# Design review: a nanobody against a Sphingomonas DUF6894 protein

The target is a DUF6894 domain-containing protein from an unclassified Sphingomonas.

Target sequence: MLFLLILSPVQDVGGSIPHTDEMERYFLYLNEPGSRIADDEGFLAVDLNDAIRVATAGAREIMAAEILSGKLCFATSIQILNGRGATMHTAWFKDLVLVTDR

Starting nanobody sequence: QVQLQESGGGLVAAGGSLRLSCAASGNVYIIRMSGWYRQAPGKERELVASILAAPFTHYADSVKGRFTISRDNAKNTVYLAMASLKPEDTAVYYCAAARKSSDGDAKLRESDVDYWGQGTQVTVSS

The two are predicted to dock like this:
Amino acid sequence: MLFLLILSPVQDVGGSIPHTDEMERYFLYLNEPGSRIADDEGFLAVDLNDAIRVATAGAREIMAAEILSGKLCFATSIQILNGRGATMHTAWFKDLVLVTDR
Amino acid sequence: QVQLQESGGGLVAAGGSLRLSCAASGNVYIIRMSGWYRQAPGKERELVASILAAPFTHYADSVKGRFTISRDNAKNTVYLAMASLKPEDTAVYYCAAARKSSDGDAKLRESDVDYWGQGTQVTVSS
């Protein structure tokens, strides 16, 4: 019994992929007027720029669905937090699309 | 109104994989969140997974790492990819959809579900 508990945590840490870009965990919050939706589990990304690409894709997916229902809210944003809860970036929906009238 | 049609259920051996589909029709533009519930014989219906938009998803602890929810907006279809299936995953699986998002997370709570599918049986043999 004692042997199994000790081996599991230690041996799993010694995996065979030590240096091919260490991943960091980021968390997203979708901020809408009147609501805030968390990504409680977070996701692994190589760096902040990688996390920004994930957030940008999510934002554009949400905006595409809103347009299908005949609306689009530019007050919405996605915050990107690190594992310590610090805000690393805010992706504002209004900054992720180009609106033209020509 | 919205109609939900599940497909992809069936019999599969333990350790196997299966993908469920839920096609939405009707006034689908009002759907904000989608998800999958399941009910095994003699048990309460439980949330398996839900999605607002990637990566805003939620999974039951019992399926994390094995199941993946996704959505194809062009087809108005939500998928549940199930891998490493266990006999304990045997249940009727129901597609669920809601017109409003959850408060605080991407968990589709049963009281918020506006539309239910008819269910599809998944049976995992040992």
């Amino acid at each position: 019994m004692l042997f199994l508990l000790i081996l599991s945590p230690v041996q799993d840490v010694g995996g065979s992929i030590p240096h091919t870009d260490e991943m960091e965990r980021y968390f997203l919050y979708l901020n809408e007027p009147g609501s805030r939706i968390a990504d409680d589990e977070g996701f692994l990304a190589v760096d902040l720029n990688d996390a920004i690409r994930v957030a940008t894709a999510g934002a554009r997916e949400i905006m595409a669905a809103e347009i299908l229902s005949g609306k689009l809210c530019f007050a919405t944003s996605i915050q990107i937090l690190n594992g310590r809860g610090a805000t690393m970036h805010t992706a504002w929906f209004k900054d992720l699309v180009l609106v033209t009238d020509r | 109104q919205v109609q939900l049609q599940e497909s992809g259920g069936g019999l599969v051996a333990a350790g196997g994989s299966l993908r469920l589909s839920c096609a939405a029709s009707g006034n689908v533009y009002i759907i904000r969140m989608s998800g999958w519930y399941r009910q095994a014989p003699g048990k309460e219906r439980e949330l398996v997974a839900s999605i607002l938009a990637a990566p805003f998803t939620h999974y039951a602890d019992s399926v994390k790492g094995r199941f993946t929810i996704s959505r194809d907006n062009a087809k108005n279809t939500v998928y549940l990819a199930m891998a490493s299936l266990k006999p304990e995953d045997t249940a009727v699986y129901y597609c669920a959809a809601a017109r409003k998002s959850s408060d605080g997370d991407a968990k589709l709570r049963e009281s918020d579900v506006d539309y239910w599918g008819q269910g599809t049986q998944v049976t995992v043999s040992s």

All structures and outcomes here are computed predictions of the interface, and none has been checked by experiment.

## The CDR2 and CDR3 loops

Trial 1 makes T57K and G104E in the binder (numbered sequentially, not by an antibody scheme). Thr57 has no consistent partner, while the Gly104 backbone hydrogen-bonds to the backbone of target Arg36 and Ala38. The pair comes out ahead in the prediction and becomes the incumbent. Glu104 keeps the Ala38 bond, binder Asp103 takes over the one to Arg36, and Lys57 grazes target Asp40. Binder His58 gains a hydrogen bond to Asp40, and binder Pro55 shifts from target Val54 to Gly58. CDR3 may now lie better along the target strand, though neither substitution can be credited alone.

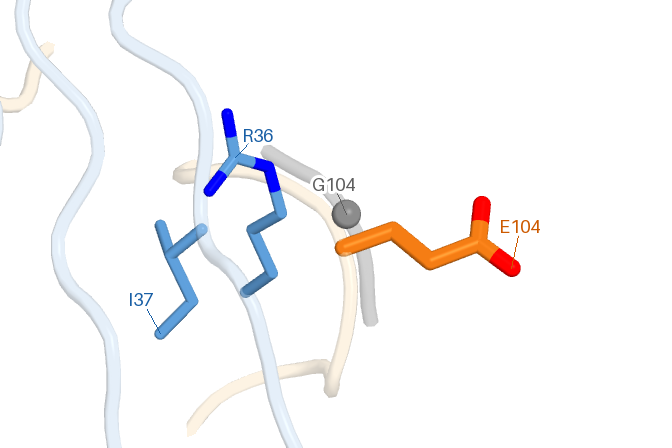
G104E beside target Arg36 and Ile37, with the old side chain gray, the new one orange and target residues blue. Throughout, dashed lines are the polar contacts of just the one model drawn; only those that persist from model to model count as bonds in the text.

Trial 2 tests F56L. Binder Phe56 rests against target Leu28, Tyr29, Leu30, Asp39, Ile62 and Ile78, a mostly hydrophobic pocket. The modelled interaction gets weaker. Leu56 retains only Leu30 and Asp39, and a new salt bridge from binder Arg71 to target Glu61 does not compensate. In this setting, the smaller side chain probably fills the pocket less well.

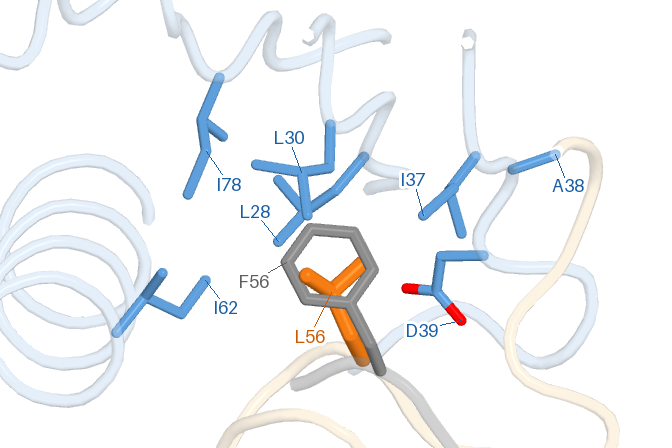
F56L among target Leu28, Leu30, Ile37, Ala38, Asp39, Ile62 and Ile78.

Trial 3 combines A53S and F56Y, adding hydroxyls to the alanine that touches target Ile62 and to the ring in the pocket. The variant underperforms badly in silico. No reliable binding geometry emerges, so there are no new contacts to read. Burying polar groups among hydrocarbons is a plausible cost at either position.

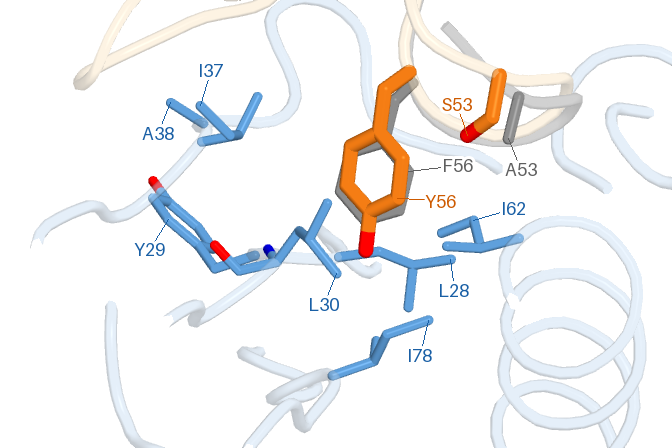
F56Y and A53S with target Leu28, Tyr29, Leu30, Ile37, Ala38, Ile62 and Ile78.

## CDR1 and the CDR2 turn

Trial 4 pairs Y29F with P55L. Binder Tyr29 leans on target Leu68, and Pro55 on target Leu28 and Gly58. The pair is predicted to be tolerated, with no clear gain, so the incumbent stays. Phe29 keeps Leu68 and Leu55 keeps Leu28. Binder Leu52 loses target Leu30 and Ile62, and binder Ala54 loses its backbone hydrogen bond to target Glu61, while binder Lys57 gains backbone bonds to target Asp39 and Asp40. These changes may roughly cancel.

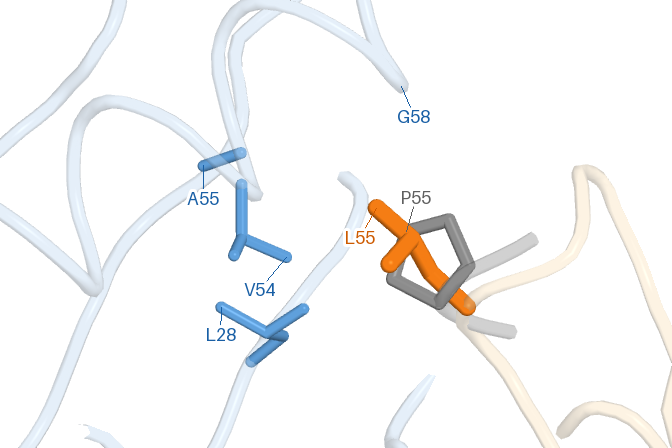
P55L near target Leu28, Val54, Ala55 and Gly58.

Trial 5 introduces L52M and P55S, replacing the leucine against target Leu30 and Ile62 and the same proline. This design comes out behind in the prediction. Met52 moves to target Ile37, and Ser55 only brushes target Leu28, Asp39 and Gly58. The binder again trades its Ala54 bond for those of Lys57. Looser hydrophobic packing may explain why this pair fares worse than the previous one.

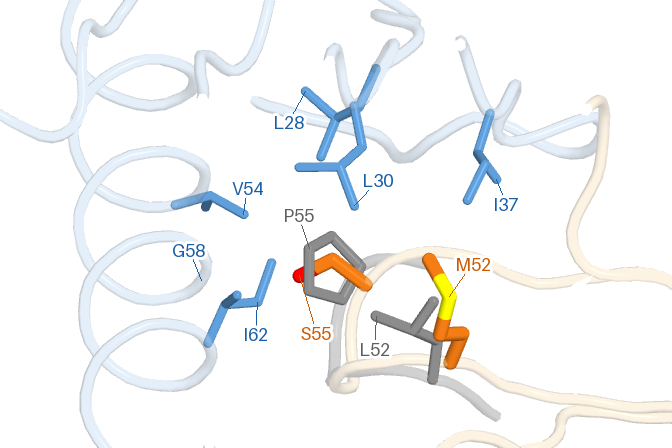
P55S and L52M with target Leu28, Leu30, Ile37, Val54, Gly58 and Ile62.

## CDR3 and the target strand

Trial 6 makes A106T, where the binder's alanine lightly touches target Ile37 and Ala38. The substitution is predicted to strengthen binding and joins the incumbent. Thr106 makes the same light contacts, and binder Ala53 now reaches target Glu61. A β-branched residue may favor an extended backbone beside the strand, but the local contacts do not explain the gain.

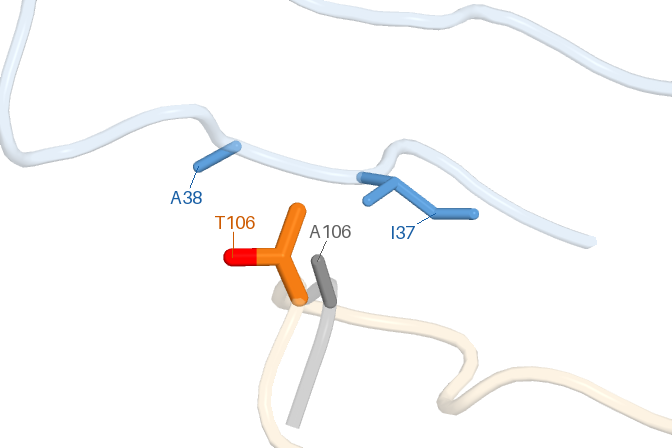
A106T beside target Ile37 and Ala38.

Trial 7 applies E104G and D112E. Binder Glu104 shares a backbone hydrogen bond with target Ala38, while Asp112 has no lasting contact. The variant underperforms in silico. Glu112 also finds no partner. Gly104 bonds to both target Arg36 and Ala38 again, and binder Asp103 loses its Arg36 bond and its contact with target Ser35. This mirrors trial 1 and suggests that position 104 sets how the loop aligns, although D112E could contribute.

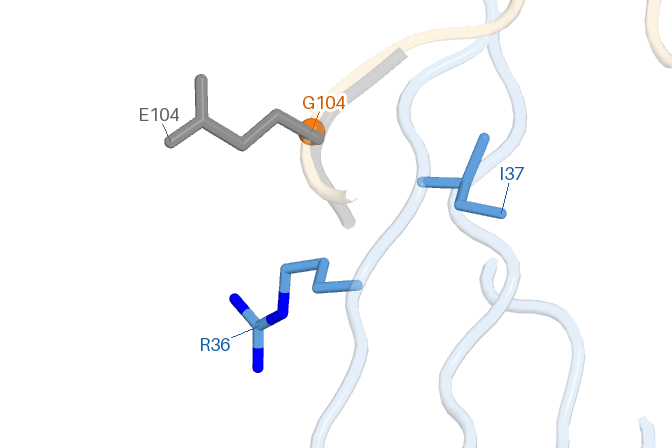
E104G beside target Arg36 and Ile37.

Trial 8 brings in P55Q and T106L. Pro55 sits against target Leu28 and Gly58, and Thr106 skims target Ile37 and Ala38. Together the substitutions are predicted to weaken binding. Gln55 contacts target Val54 instead, Leu106 settles against target Ile37 and Asp39, and binder Phe56 loses target Tyr29. A polar residue in the proline's site may outweigh the closer contact at 106, or leucine may itself suit the strand less well.

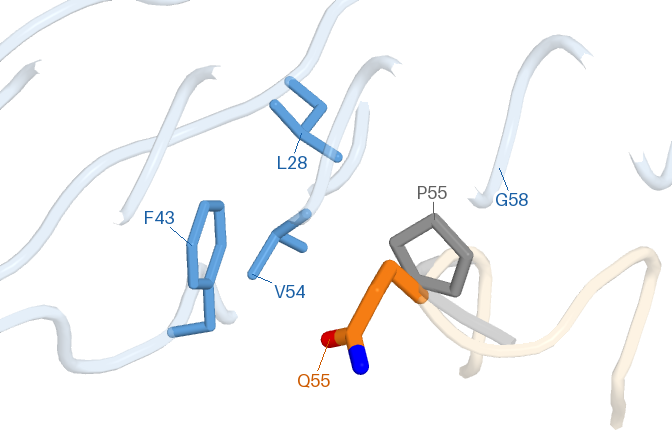
P55Q near target Leu28, Phe43, Val54 and Gly58.

Trial 9 groups Y29F, D103E and T106S. Binder Tyr29 touches target Leu68 and Ser69, Asp103 meets target Ser35 and the Arg36 backbone, and Thr106 lies lightly on target Ile37 and Ala38. The result is a weaker modelled interaction. Phe29 loses Ser69, the other two positions keep their partners, and binder Lys64 gains packing against target Glu41. Such small changes do not identify a cause.

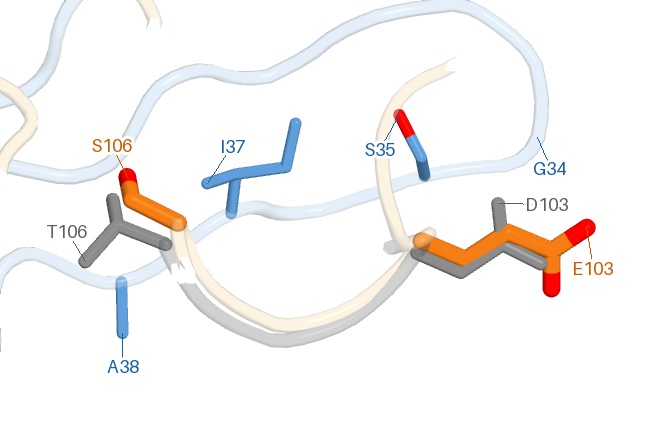
D103E and T106S with target Gly34, Ser35, Ile37 and Ala38.

## The pocket and its acidic rim

Trial 10 makes A54R, F56E and D103R. In the incumbent, Ala54 bonds through its backbone to target Glu61, Phe56 occupies the pocket, and Asp103 lies along target Ser35 and Arg36. The combination is predicted to be severely damaging and yields no dependable complex. A carboxylate in the hydrophobic pocket, close to target Asp39, is a likely cause, though either arginine could add to it.

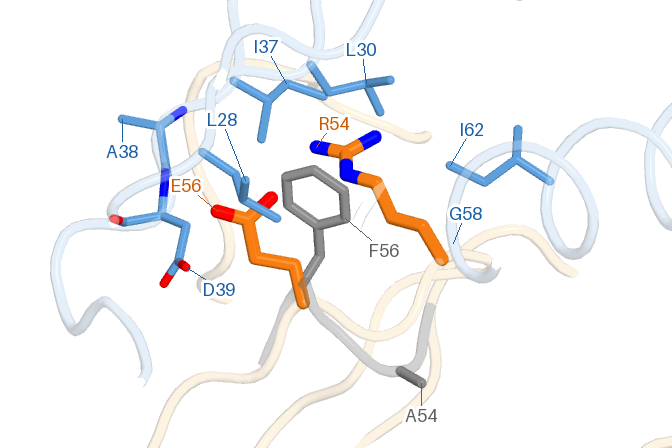
F56E and A54R laid onto the earlier design's pose, with target Leu28, Leu30, Ile37, Ala38, Asp39, Gly58 and Ile62.

Trial 11 combines F56L, D103G and D105N. Phe56 and Asp103 have the contacts just described, and binder Asp105 grazes target Ile37 and Ala38. The variant outperforms the incumbent in silico, and all three substitutions carry forward. Leu56 contacts target Leu28, Leu30 and Asp39, Gly103 keeps the backbone bond to target Arg36, and Asn105 retains the light contacts. Binder Pro55 regains target Val54, while Ala53 loses target Glu61.

Since F56L alone falls behind in trial 2, its effect appears to depend on its companions or on the Thr106 acquired since. Removing two negative charges may ease repulsion from an acidic surface, as binder Asp105 lies near target Asp40 in the starting model.

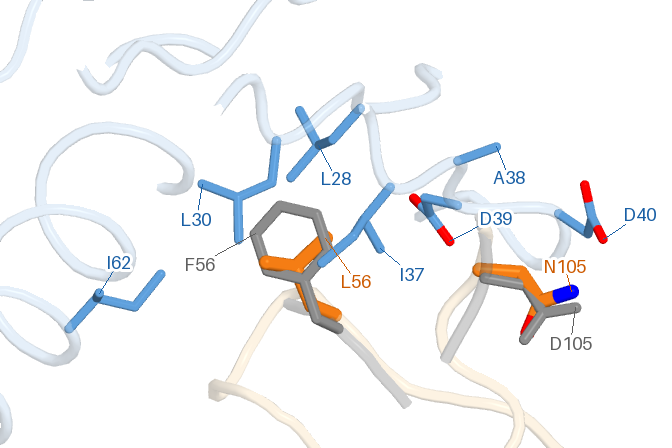
F56L and D105N with target Leu28, Leu30, Ile37, Ala38, Asp39, Asp40 and Ile62.

Trial 12 tests H58N, at a binder histidine that now just reaches target Glu41. The prediction is essentially unchanged, and the incumbent keeps His58. Asn58 makes the same marginal contact, which suggests that this side chain contributes little here.

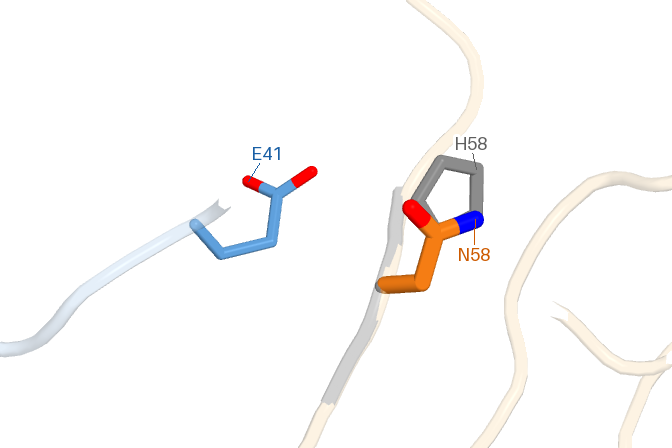
H58N beside target Glu41.

Trial 13 introduces R32K, L56E and N105D. Binder Arg32 forms a salt bridge with target Glu32, Leu56 sits in the pocket, and Asn105 brushes target Ile37 and Ala38. The design falls far behind in the prediction and cannot be placed with confidence. Glutamate at 56 is the suspect shared with trial 10, but the altered salt-bridge partner and restored charge at 105 may also matter.

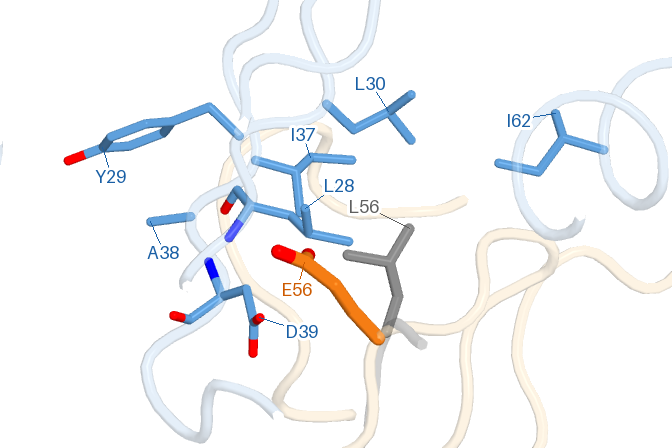
L56E laid onto the earlier design's pose, among target Leu28, Tyr29, Leu30, Ile37, Ala38, Asp39 and Ile62.

Trial 14 applies L52Q, A54S and L56R. Leu52 covers target Leu30 and Ile62, Ala54 bonds to target Glu61, and Leu56 meets target Leu28, Leu30 and Asp39. The modelled interaction gets far weaker, with no trustworthy arrangement of the chains. Making all three side chains polar probably strips CDR2 of much of its hydrophobic face.

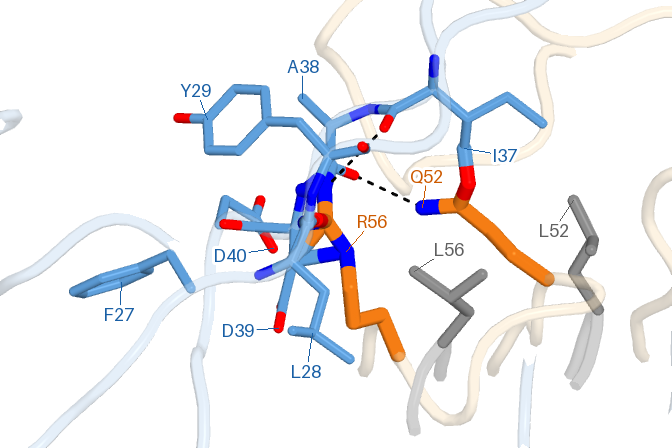
L56R and L52Q with target Phe27, Leu28, Tyr29, Ile37, Ala38, Asp39 and Asp40.

## CDR2 between the target helix and strands

Trial 15 makes P55R alone, replacing the proline that nestles against target Leu28, Val54 and Gly58. It is predicted to weaken binding sharply. Arg55 forms a salt bridge with target Glu61 but gives up the proline's contacts. Binder Ala54 and Tyr59 lose their backbone bonds to target Glu61 and Glu41, respectively. Binder Leu56 slides from target Leu28 to Ile37, and Lys57 picks up target Asp40 and Glu41. The new charge pair apparently cannot pay for a displaced loop.

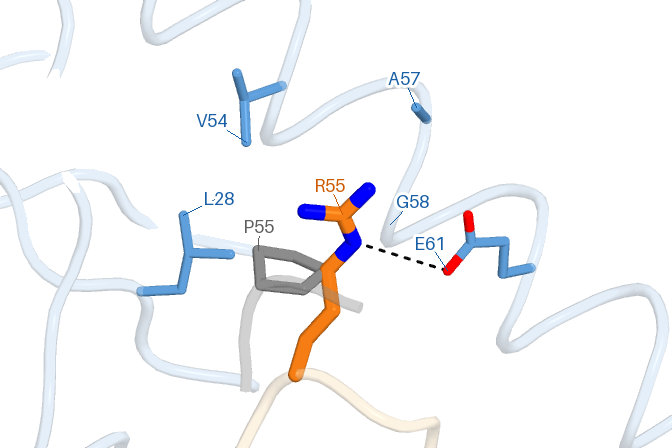
P55R near target Leu28, Val54, Ala57, Gly58 and Glu61.

Trial 16 pairs Y29F with A53I. Binder Tyr29 contacts target Leu68 and Ser69, and Ala53 contacts target Ile62. This variant underperforms by a wide margin in silico. Phe29 keeps both partners, while Ile53 spreads over target Gly58, Glu61 and Ile62. In the binder, Leu52 loses Ile62, Ala54 loses its Glu61 bond, and Pro55 exchanges Gly58 for target Phe43. Because Y29F is part of a tolerated pair in trial 4, crowding by isoleucine is the likelier explanation, though it is not tested alone.

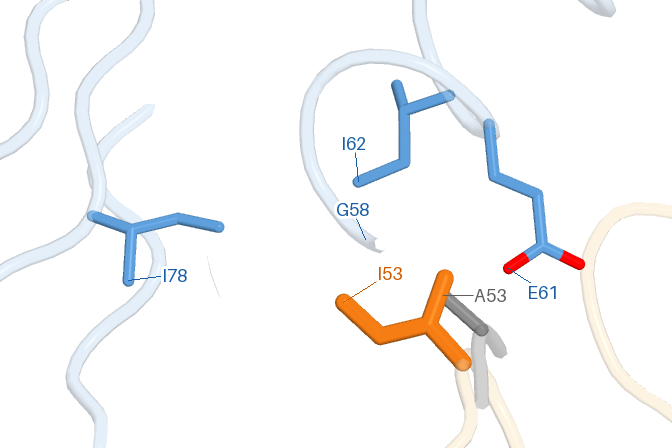
A53I with target Gly58, Glu61, Ile62 and Ile78.

Trial 17 tests L56R by itself, at the leucine touching target Leu28, Leu30 and Asp39. It is predicted to be highly damaging and leaves no credible bound structure. Even with Asp39 available as a partner, the pocket seems to reject a positive charge. This substitution could therefore be enough to account for trial 14.

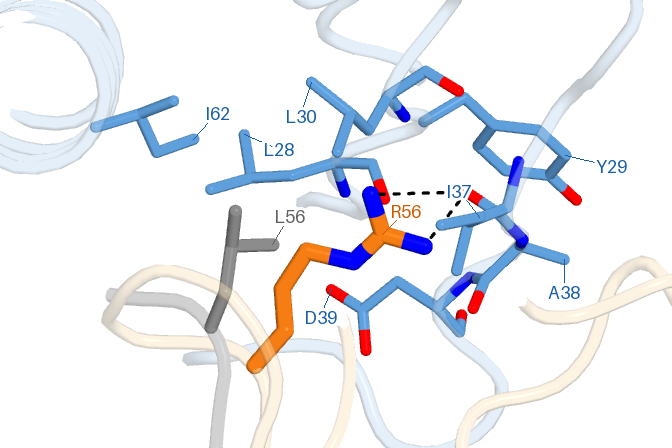
L56R among target Leu28, Tyr29, Leu30, Ile37, Ala38, Asp39 and Ile62.

Trial 18 combines L56N, Y59E and G103R. Leu56 occupies the pocket, Tyr59 rests on target Glu41 and bonds to it through the backbone, and Gly103 pairs with the backbone of target Arg36. The variant comes out far behind in the prediction, its placement too uncertain to interpret. A polar residue in the pocket, an acid beside Glu41 and added bulk at 103 could each contribute.

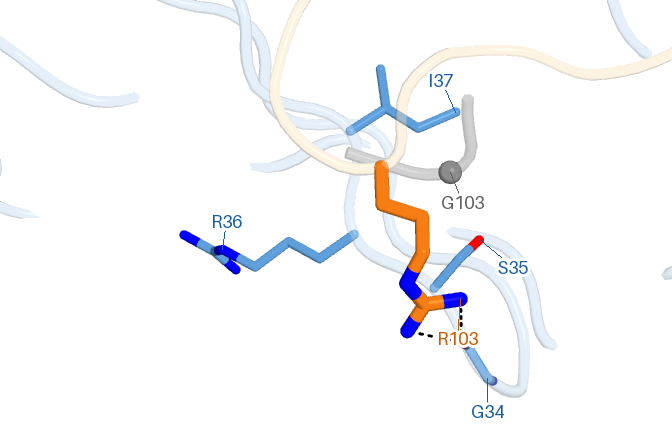
G103R beside target Gly34, Ser35, Arg36 and Ile37.

## The whole interface

The best design is the incumbent from trial 11, which far outperforms the start in silico. It carries F56L, T57K, D103G, G104E, D105N and A106T, and its interface is predicted with confidence.

Final sequence: QVQLQESGGGLVAAGGSLRLSCAASGNVYIIRMSGWYRQAPGKERELVASILAAPLKHYADSVKGRFTISRDNAKNTVYLAMASLKPEDTAVYYCAAARKSSGENTKLRESDVDYWGQGTQVTVSS

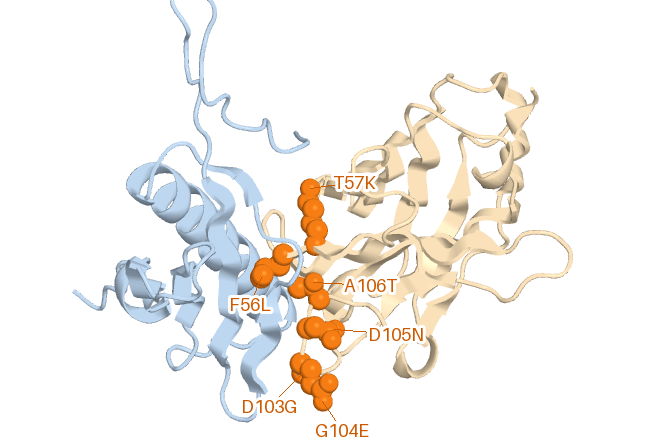
The final complex, with the target pale blue, the binder pale orange and side chains that differ from the start as orange spheres.

The predictions favor a compact, hydrophobic CDR2 against target Leu28, Leu30 and Ile62. Binder position 56 takes phenylalanine or, in the final background, leucine. Around it, the favored design keeps Leu52, small residues at 53 and 54, and Pro55, although leucine at 55 is tolerated in one pairing. CDR3 holds target Arg36 and Ala38 through backbone hydrogen bonds and does best with Gly103, Glu104, neutral Asn105 and Thr106. Of these, only the threonine's benefit is isolated.

At the edges, binder Tyr29 covers target Leu68 and Ser69. Polar contacts meet the target's acids: binder Arg32 with Glu32, binder Tyr59 and Lys64 with Glu41, and binder Arg71, Asn73 and the Ala54 backbone with Glu61. None of these is tested alone.

The predictions most clearly disfavor arginine at binder position 55 or 56. Combined substitutions also argue against other polar residues at 56, bulk at 53 and replacing Leu52. New contacts that come at the expense of CDR2 packing bring no predicted advantage in themselves, so the modelled evidence favors keeping that loop seated and refining CDR3 around it.